User: An arginine sits on a loop of my target, next to a helix carrying both polar and leucine side chains. The target is a Bacteroidota protein annotated as solute-binding protein family 3/N-terminal domain-containing, and the design is an 80-residue helical minibinder.

Target: MKFYVLLAFLVTACNFPKDPENTFENAQEHQLKIGVTENIPFTSKNEEGKEIDFLKEFARSENLETEFIYGSESDLIEKLEKREIAILAGGFDKNTIWVKKAGLSRPYDSVHVFLIPKGENKLLQHLELFIHKNKQP

Starting binder: MSYEEKKEIIIRALNSEDFSGKNEIIKEIFEQILKEKLDDDELLEDRLDFFKRQYEEYDDEEQKKYFAKAIEILEKLLKN

Predicted starting complex, target first:
Amino acid sequence: MKFYVLLAFLVTACNFPKDPENTFENAQEHQLKIGVTENIPFTSKNEEGKEIDFLKEFARSENLETEFIYGSESDLIEKLEKREIAILAGGFDKNTIWVKKAGLSRPYDSVHVFLIPKGENKLLQHLELFIHKNKQP
Amino acid sequence: MSYEEKKEIIIRALNSEDFSGKNEIIKEIFEQILKEKLDDDELLEDRLDFFKRQYEEYDDEEQKKYFAKAIEILEKLLKN
Repeated sequence: MKFYVLLAFLVTACNFPKDPENTFENAQEHQLKIGVTENIPFTSKNEEGKEIDFLKEFARSENLETEFIYGSESDLIEKLEKREIAILAGGFDKNTIWVKKAGLSRPYDSVHVFLIPKGENKLLQHLELFIHKNKQP
Repeated sequence: MSYEEKKEIIIRALNSEDFSGKNEIIKEIFEQILKEKLDDDELLEDRLDFFKRQYEEYDDEEQKKYFAKAIEILEKLLKN
């Protein structure tokens, strides 16, 4: 029992402030995977819409390649939780029902947000700096 | 506070053991603020809000201390 407790204590002595799945670093090595649920005029088919345009510019500013993955809202939330996508776009607002399953960016236009995997602070910082520099009124 | 005084506060924070190795995101944000103009109060307020949100997200008191220190520094920079 004593050794079991000591072993459990050692397992909990990791770095606290980290991106659990290294989502930003993975996007740098591969592609920034963006889930899209259609919600015109924010997102539409054929990689069109004001949120898609915004995220293309974000990726370009970070020298990231993009991949857009279309799906239903619930399927994409599941992918976000599994870190299979890095950002979910679809005209979500700051009062979205998904706050327990996703991290929210600050609003880019006072109301609307992007969703990211919870705890991915480096991705969140880079995205929010871009939002600050490229604010919509 | 003068521009040079604000710069010195950020440089001191970047060299501080409080942020070294344990909170890369705080260091990254201070480096970005130093790179931008220090008189950009909108950027300072924006990143202050980020630190406040991070402070509320963590349950661990040691981790909260790093964000609390970062908040203190940014609030000092926003005072004239």

How do they meet?

Model: Every structure and outcome here is a prediction, and none rests on measurement. That arginine, target Arg106, forms a salt bridge with binder Asp46. The binder's second and third helices lie against the target helix, from Asn121 to Lys133. Each step is made on the running best and compared with it.

User: What does changing binder aspartate 49 to threonine do to complex formation?

Model: Complex formation is predicted to be disfavoured. Asp49, on the third helix, only grazes target Arg106, and the variant cannot be placed reliably. A negative charge near that arginine may be useful even without close contact. The starting design stays the running best.

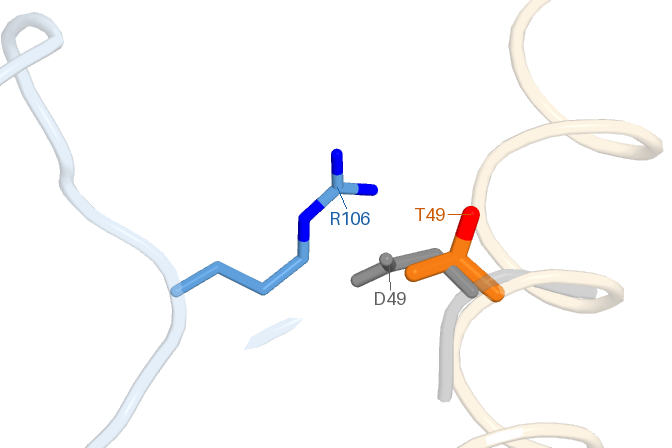
Aspartate 49 to threonine beside target Arg106, with the old side chain gray, the new one orange and the target residue blue. Each close-up shows one of several predicted models, with close polar atoms joined by dashes; the text goes by what most predictions agree on, which may be fewer bonds.

User: Do isoleucine 29 to glutamine, aspartate 40 to histidine and glutamate 42 to histidine together help or hurt?

Model: They hurt predicted binding badly. Binder Ile29, on the second helix, rests against target Gln125, while Asp40 in a loop and Glu42 on the third helix just brush target His132. No dependable arrangement emerges afterwards. Losing the isoleucine's nonpolar packing could matter, but the three effects cannot be separated.

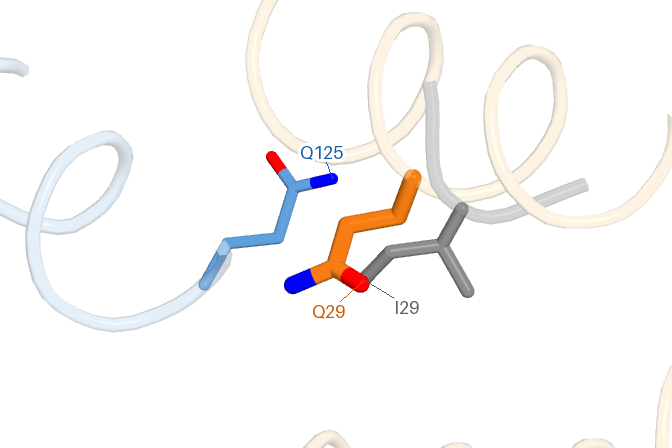
Isoleucine 29 to glutamine, with target Gln125.

User: For glutamate 42 to arginine, which way does binding move?

Model: In neither direction, by the prediction. Binder Glu42 skims target His132, and Arg42 skims His132 and Lys135. Tolerating a reversed charge suggests that this position lies at the rim of the interface. The change is not kept.

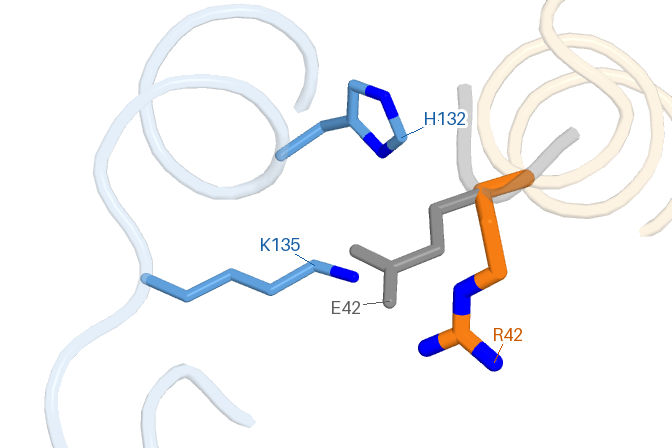
Glutamate 42 to arginine, with target His132 and Lys135.

User: Will glutamine 32 to methionine, glutamate 42 to histidine and arginine 53 to leucine let the binder engage more strongly?

Model: No, it is expected to engage far less strongly. Binder Gln32 lies against target Leu129, Glu42 is near target His132, and Arg53 forms a salt bridge with target Glu128, though close to the like charge of Arg106. The variant has no clear placement. Leucine cannot keep that bridge, which is one possible cause among the three changes.

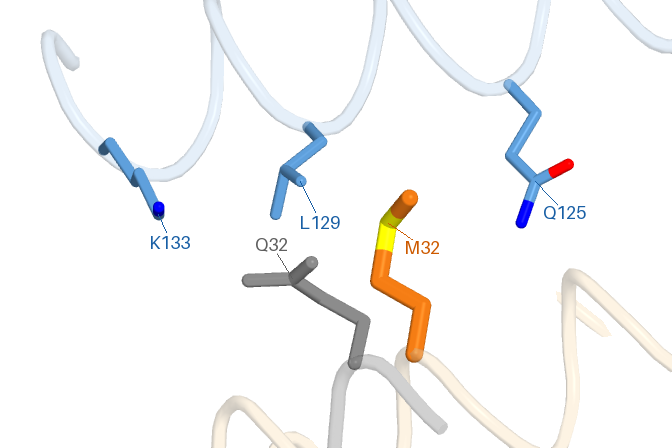
Glutamine 32 to methionine, with target Gln125, Leu129 and Lys133.

User: Gain, loss or no change from aspartate 46 to proline?

Model: A large predicted loss. Binder Asp46 sits against target Arg106 and His132 and pairs with the arginine's charge; with proline, the complex becomes uncertain. Proline lacks the backbone amide hydrogen that a helix uses, so it may distort the third helix as well as removing the salt bridge.

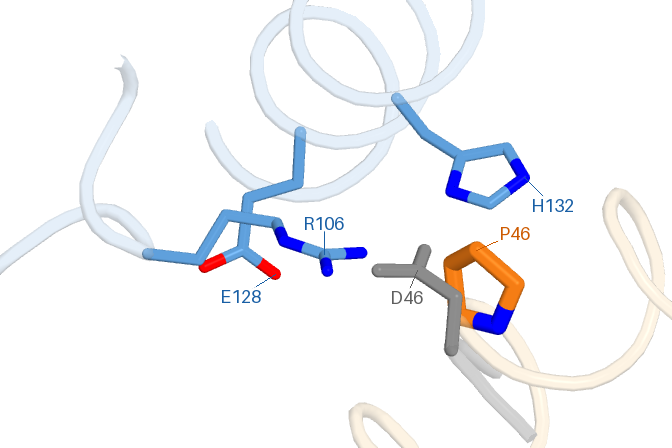
Aspartate 46 to proline, with target Arg106, Glu128 and His132.

User: How does aspartate 46 to methionine affect complex formation?

Model: Complex formation is predicted to be strongly favoured, and this becomes the running best. Binder Met46 gives up the salt bridge but still lies against target Arg106 and His132, and reaches Glu128 too. A flexible, uncharged chain probably fits among these mixed charges better than a short acid, and the lost bridge alone seems not to explain the proline result.

Neighbours shift as well. Binder Ile25 moves from target Gln125 to Lys122, binder Glu28 gains a hydrogen bond to Gln125, and binder Glu42 settles against His132. Binder Arg47 loses its bridge to target Glu128, and binder Gln63 leaves target Pro17.

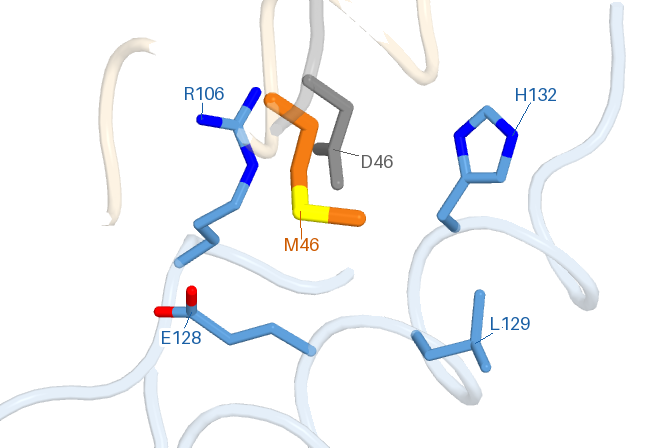
Aspartate 46 to methionine, with target Arg106, Glu128, Leu129 and His132.

User: Does glutamate 42 to aspartate help or hurt?

Model: Neither, as modelled. In the running best, binder Glu42 contacts target His132 and forms a salt bridge with Lys135. The shorter aspartate loses the bridge and hardly reaches the histidine, so those contacts seem to contribute little. Glu42 stays.

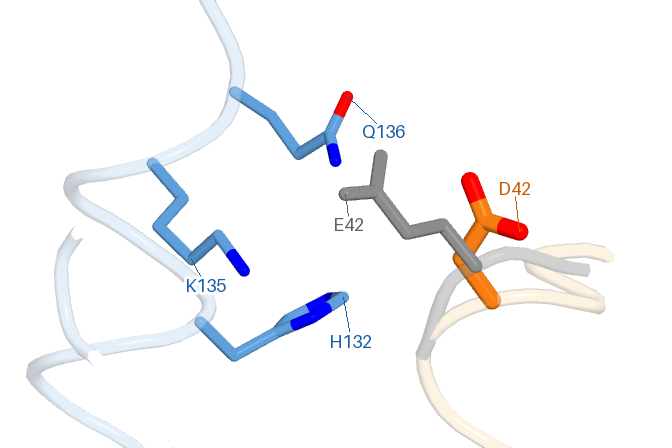
Glutamate 42 to aspartate, with target His132, Lys135 and Gln136.

User: Which direction does binding take with methionine 46 to arginine, arginine 47 to isoleucine and phenylalanine 50 to methionine?

Model: Steeply downward, in the prediction. These third-helix residues form a patch: Met46 meets target Arg106, Glu128 and His132, Arg47 hydrogen-bonds to target Gln125, including its backbone, and Phe50 covers target Leu124 and Gln125. The variant finds no reliable position. Repulsion from Arg106, lost hydrogen bonds and the missing ring could each contribute.

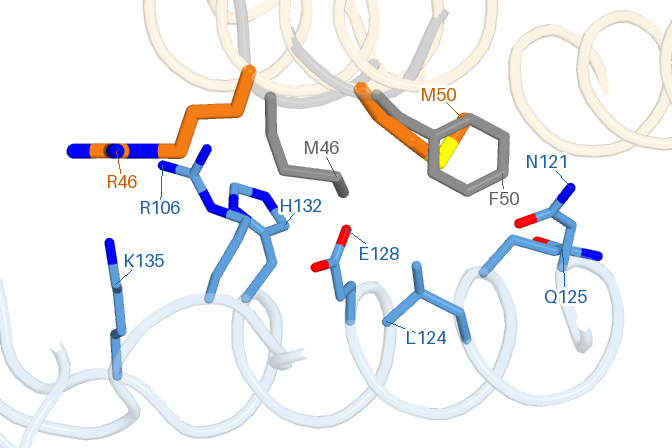
Methionine 46 to arginine and phenylalanine 50 to methionine, overlaid on the earlier design's pose, with target residues including Arg106, Leu124, Gln125, Glu128 and His132.

User: Will phenylalanine 50 to serine make the binder hold the target more strongly?

Model: No, the computed hold is far weaker. Binder Ser50 makes a hydrogen bond to target Glu128, but the ring's contact with Leu124 and Gln125 is gone. Although binder Gln54 now meets Leu124, the second helix loses links to target Gln125, Leu129 and Lys133. A small polar group apparently cannot replace a broad nonpolar surface here.

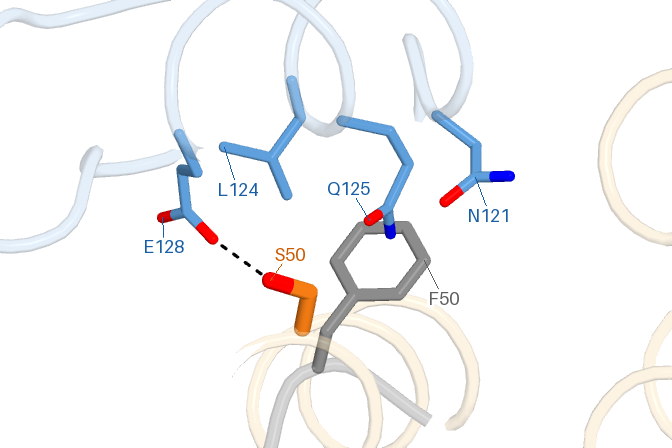
Phenylalanine 50 to serine, with target Asn121, Leu124, Gln125 and Glu128.

User: Is glutamine 54 to leucine a gain, a loss or no change?

Model: No real change is predicted. Binder Gln54, on the third helix, both touches target Asn121 and hydrogen-bonds to it; leucine keeps only the touch. Binder Gln63 regains target Pro17, while binder Ile25 leaves target Lys122. The hydrogen bond seems dispensable, or its loss is offset. Leucine is not carried forward.

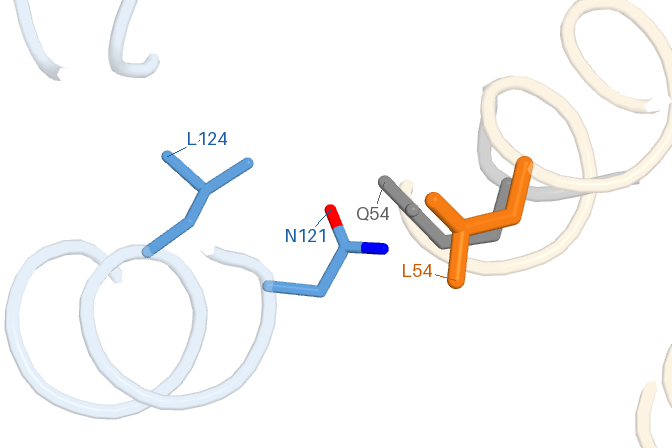
Glutamine 54 to leucine, with target Asn121 and Leu124.

User: What is the outlook for complex formation with glutamine 54 to arginine?

Model: It is predicted to be favoured, and Arg54 joins Met46 in the running best. Arginine makes the same kinds of contact with target Asn121 as glutamine, so these do not explain the gain. Binder Ile25 and Arg47 now nestle against target Gln125, while binder Glu42 eases off target His132. The longer side chain may let the binder seat differently.

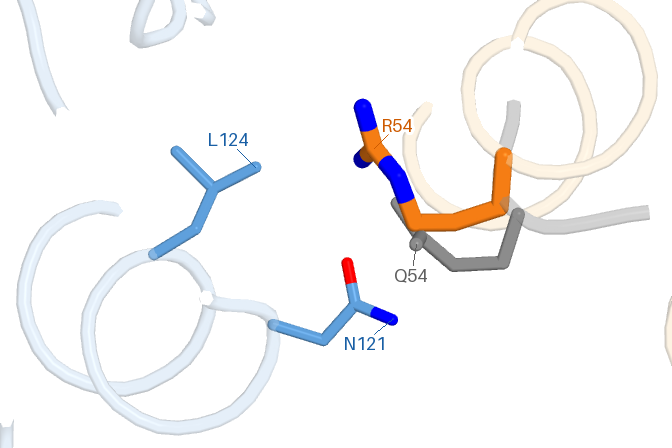
Glutamine 54 to arginine, with target Asn121 and Leu124.

User: Does glutamate 28 to arginine help or hurt?

Model: It hurts modelled binding greatly. Binder Glu28, on the second helix, hydrogen-bonds to target Gln125 and His126. Arg28 instead forms a salt bridge with target Glu21 and lies against the positively charged Lys122. Binder Arg47 also loses its bond to the Gln125 backbone. The new bridge probably cannot repay the lost bonds and the repulsion.

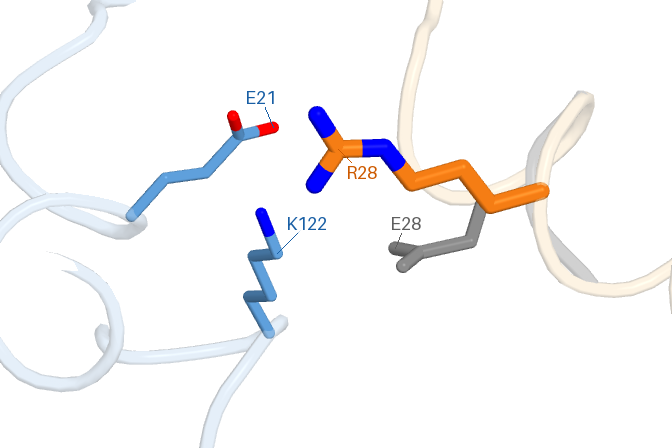
Glutamate 28 to arginine, with the old binder overlaid on the new pose, beside target Glu21 and Lys122.

User: Which way does binding go with aspartate 49 to proline, tyrosine 58 to phenylalanine and phenylalanine 67 to tyrosine?

Model: Downward: predicted binding deteriorates sharply. Binder Tyr58, in a loop, hydrogen-bonds to target Asn121, which binder Phe67 on the fourth helix only brushes; Asp49 grazes target Arg106. The variant's contacts are too uncertain to describe. Proline within the third helix is a plausible cause, but Tyr58 also loses its hydroxyl, and no change is isolated.

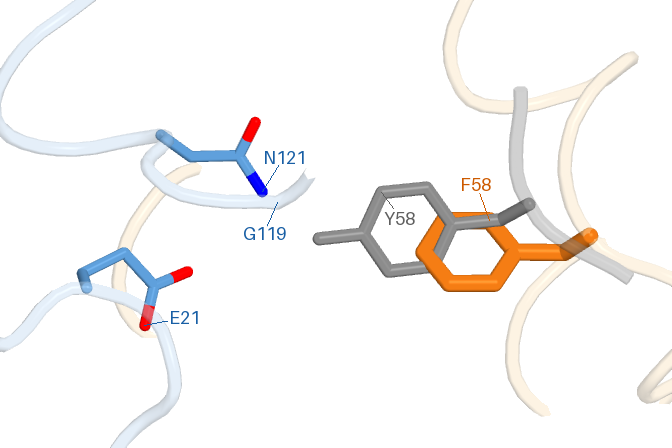
Tyrosine 58 to phenylalanine, with target Glu21, Gly119 and Asn121.

User: Will phenylalanine 50 to glutamine let the binder engage more strongly?

Model: No, far less strongly according to the prediction. With the binder's ring gone from target Leu124 and Gln125, no convincing complex emerges. Glutamine is longer than serine yet also fares badly, which suggests that this position needs nonpolar or aromatic bulk.

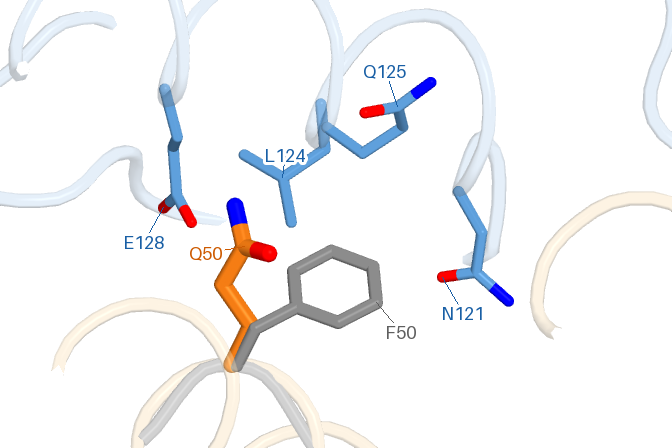
Phenylalanine 50 to glutamine, overlaid on the earlier design's pose, with target Asn121, Leu124, Gln125 and Glu128.

User: Gain, loss or no change from arginine 47 to tryptophan, tyrosine 58 to glutamate and phenylalanine 67 to tryptophan?

Model: A predicted gain, and all three enter the running best. Binder Trp47 trades hydrogen bonds to target Gln125 for packing across Gln125 and Leu129. Glu58 has no lasting target contact, giving up the tyrosine's bond to Asn121, and Trp67 still only skims that asparagine. Binder Met46 gains a backbone hydrogen bond with target Arg106. Covering a leucine with the broad indole ring is an appealing explanation, but the credit belongs to the set.

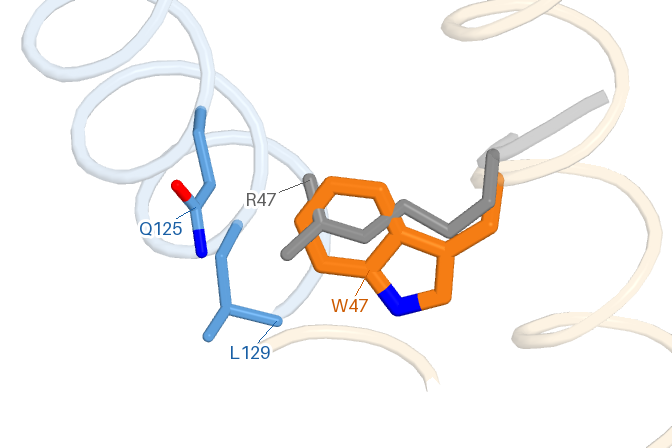
Arginine 47 to tryptophan, with target Gln125 and Leu129.

User: What does glutamate 42 to lysine do to complex formation?

Model: It is predicted to leave complex formation about the same. Either binder side chain makes only glancing contact with target His132, again suggesting that charge matters little here. Glu42 remains.

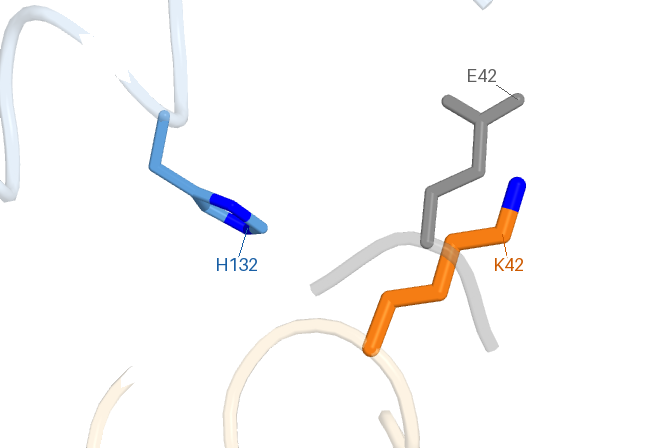
Glutamate 42 to lysine, with target His132.

User: Does lysine 6 to arginine help or hurt?

Model: Neither, in the computed result. This position is on the binder's first helix, where neither side chain keeps contact with the target, and the charge is conserved. The running best stands.

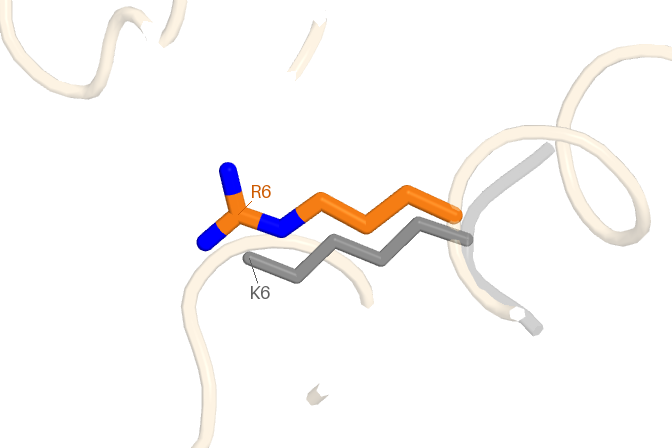
Lysine 6 to arginine, with no target residue near enough to show.

User: Which design is best overall?

Model: The one carrying aspartate 46 to methionine, arginine 47 to tryptophan, glutamine 54 to arginine, tyrosine 58 to glutamate and phenylalanine 67 to tryptophan. It is predicted to bind far better than the start, and its interface is modelled with confidence.

Its sequence: MSYEEKKEIIIRALNSEDFSGKNEIIKEIFEQILKEKLDDDELLEMWLDFFKRRYEEEDDEEQKKYWAKAIEILEKLLKN

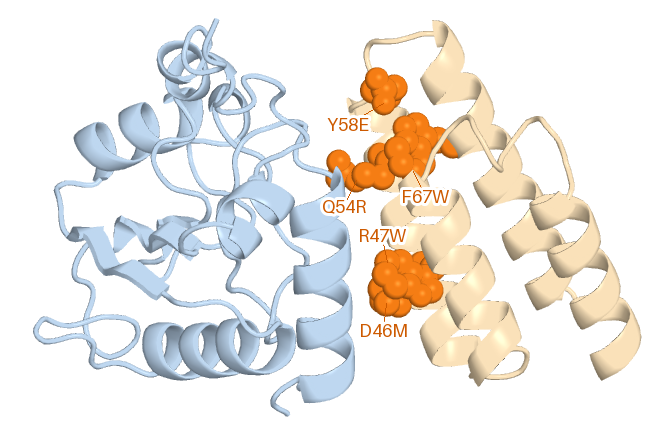
The whole final complex, with the target pale blue, the binder pale orange and side chains that differ from the start as orange spheres.

User: What does this target want from a binder?

Model: The predictions favour large, mostly nonpolar side chains along the binder's third helix: methionine at 46 against target Arg106, Leu129 and His132, and phenylalanine at 50 over Leu124 and Gln125. Tryptophan at 47 fits over Gln125 and Leu129, though its support comes from a combined step.

Around that core they favour arginine at 54 beside target Asn121, and glutamate at 28, which in the best design pairs with target Lys122 and hydrogen-bonds to Gln125. Binder Asp49 and Arg53 form salt bridges with target Arg106 and Glu128 respectively, while binder Ile25, Ile29 and Gln32 add packing; of these five, only Asp49 is tested alone.

They disfavour proline in the third helix, serine or glutamine at 50, arginine at 28 and threonine at 49. Position 42 accepts either charge, with little predicted effect.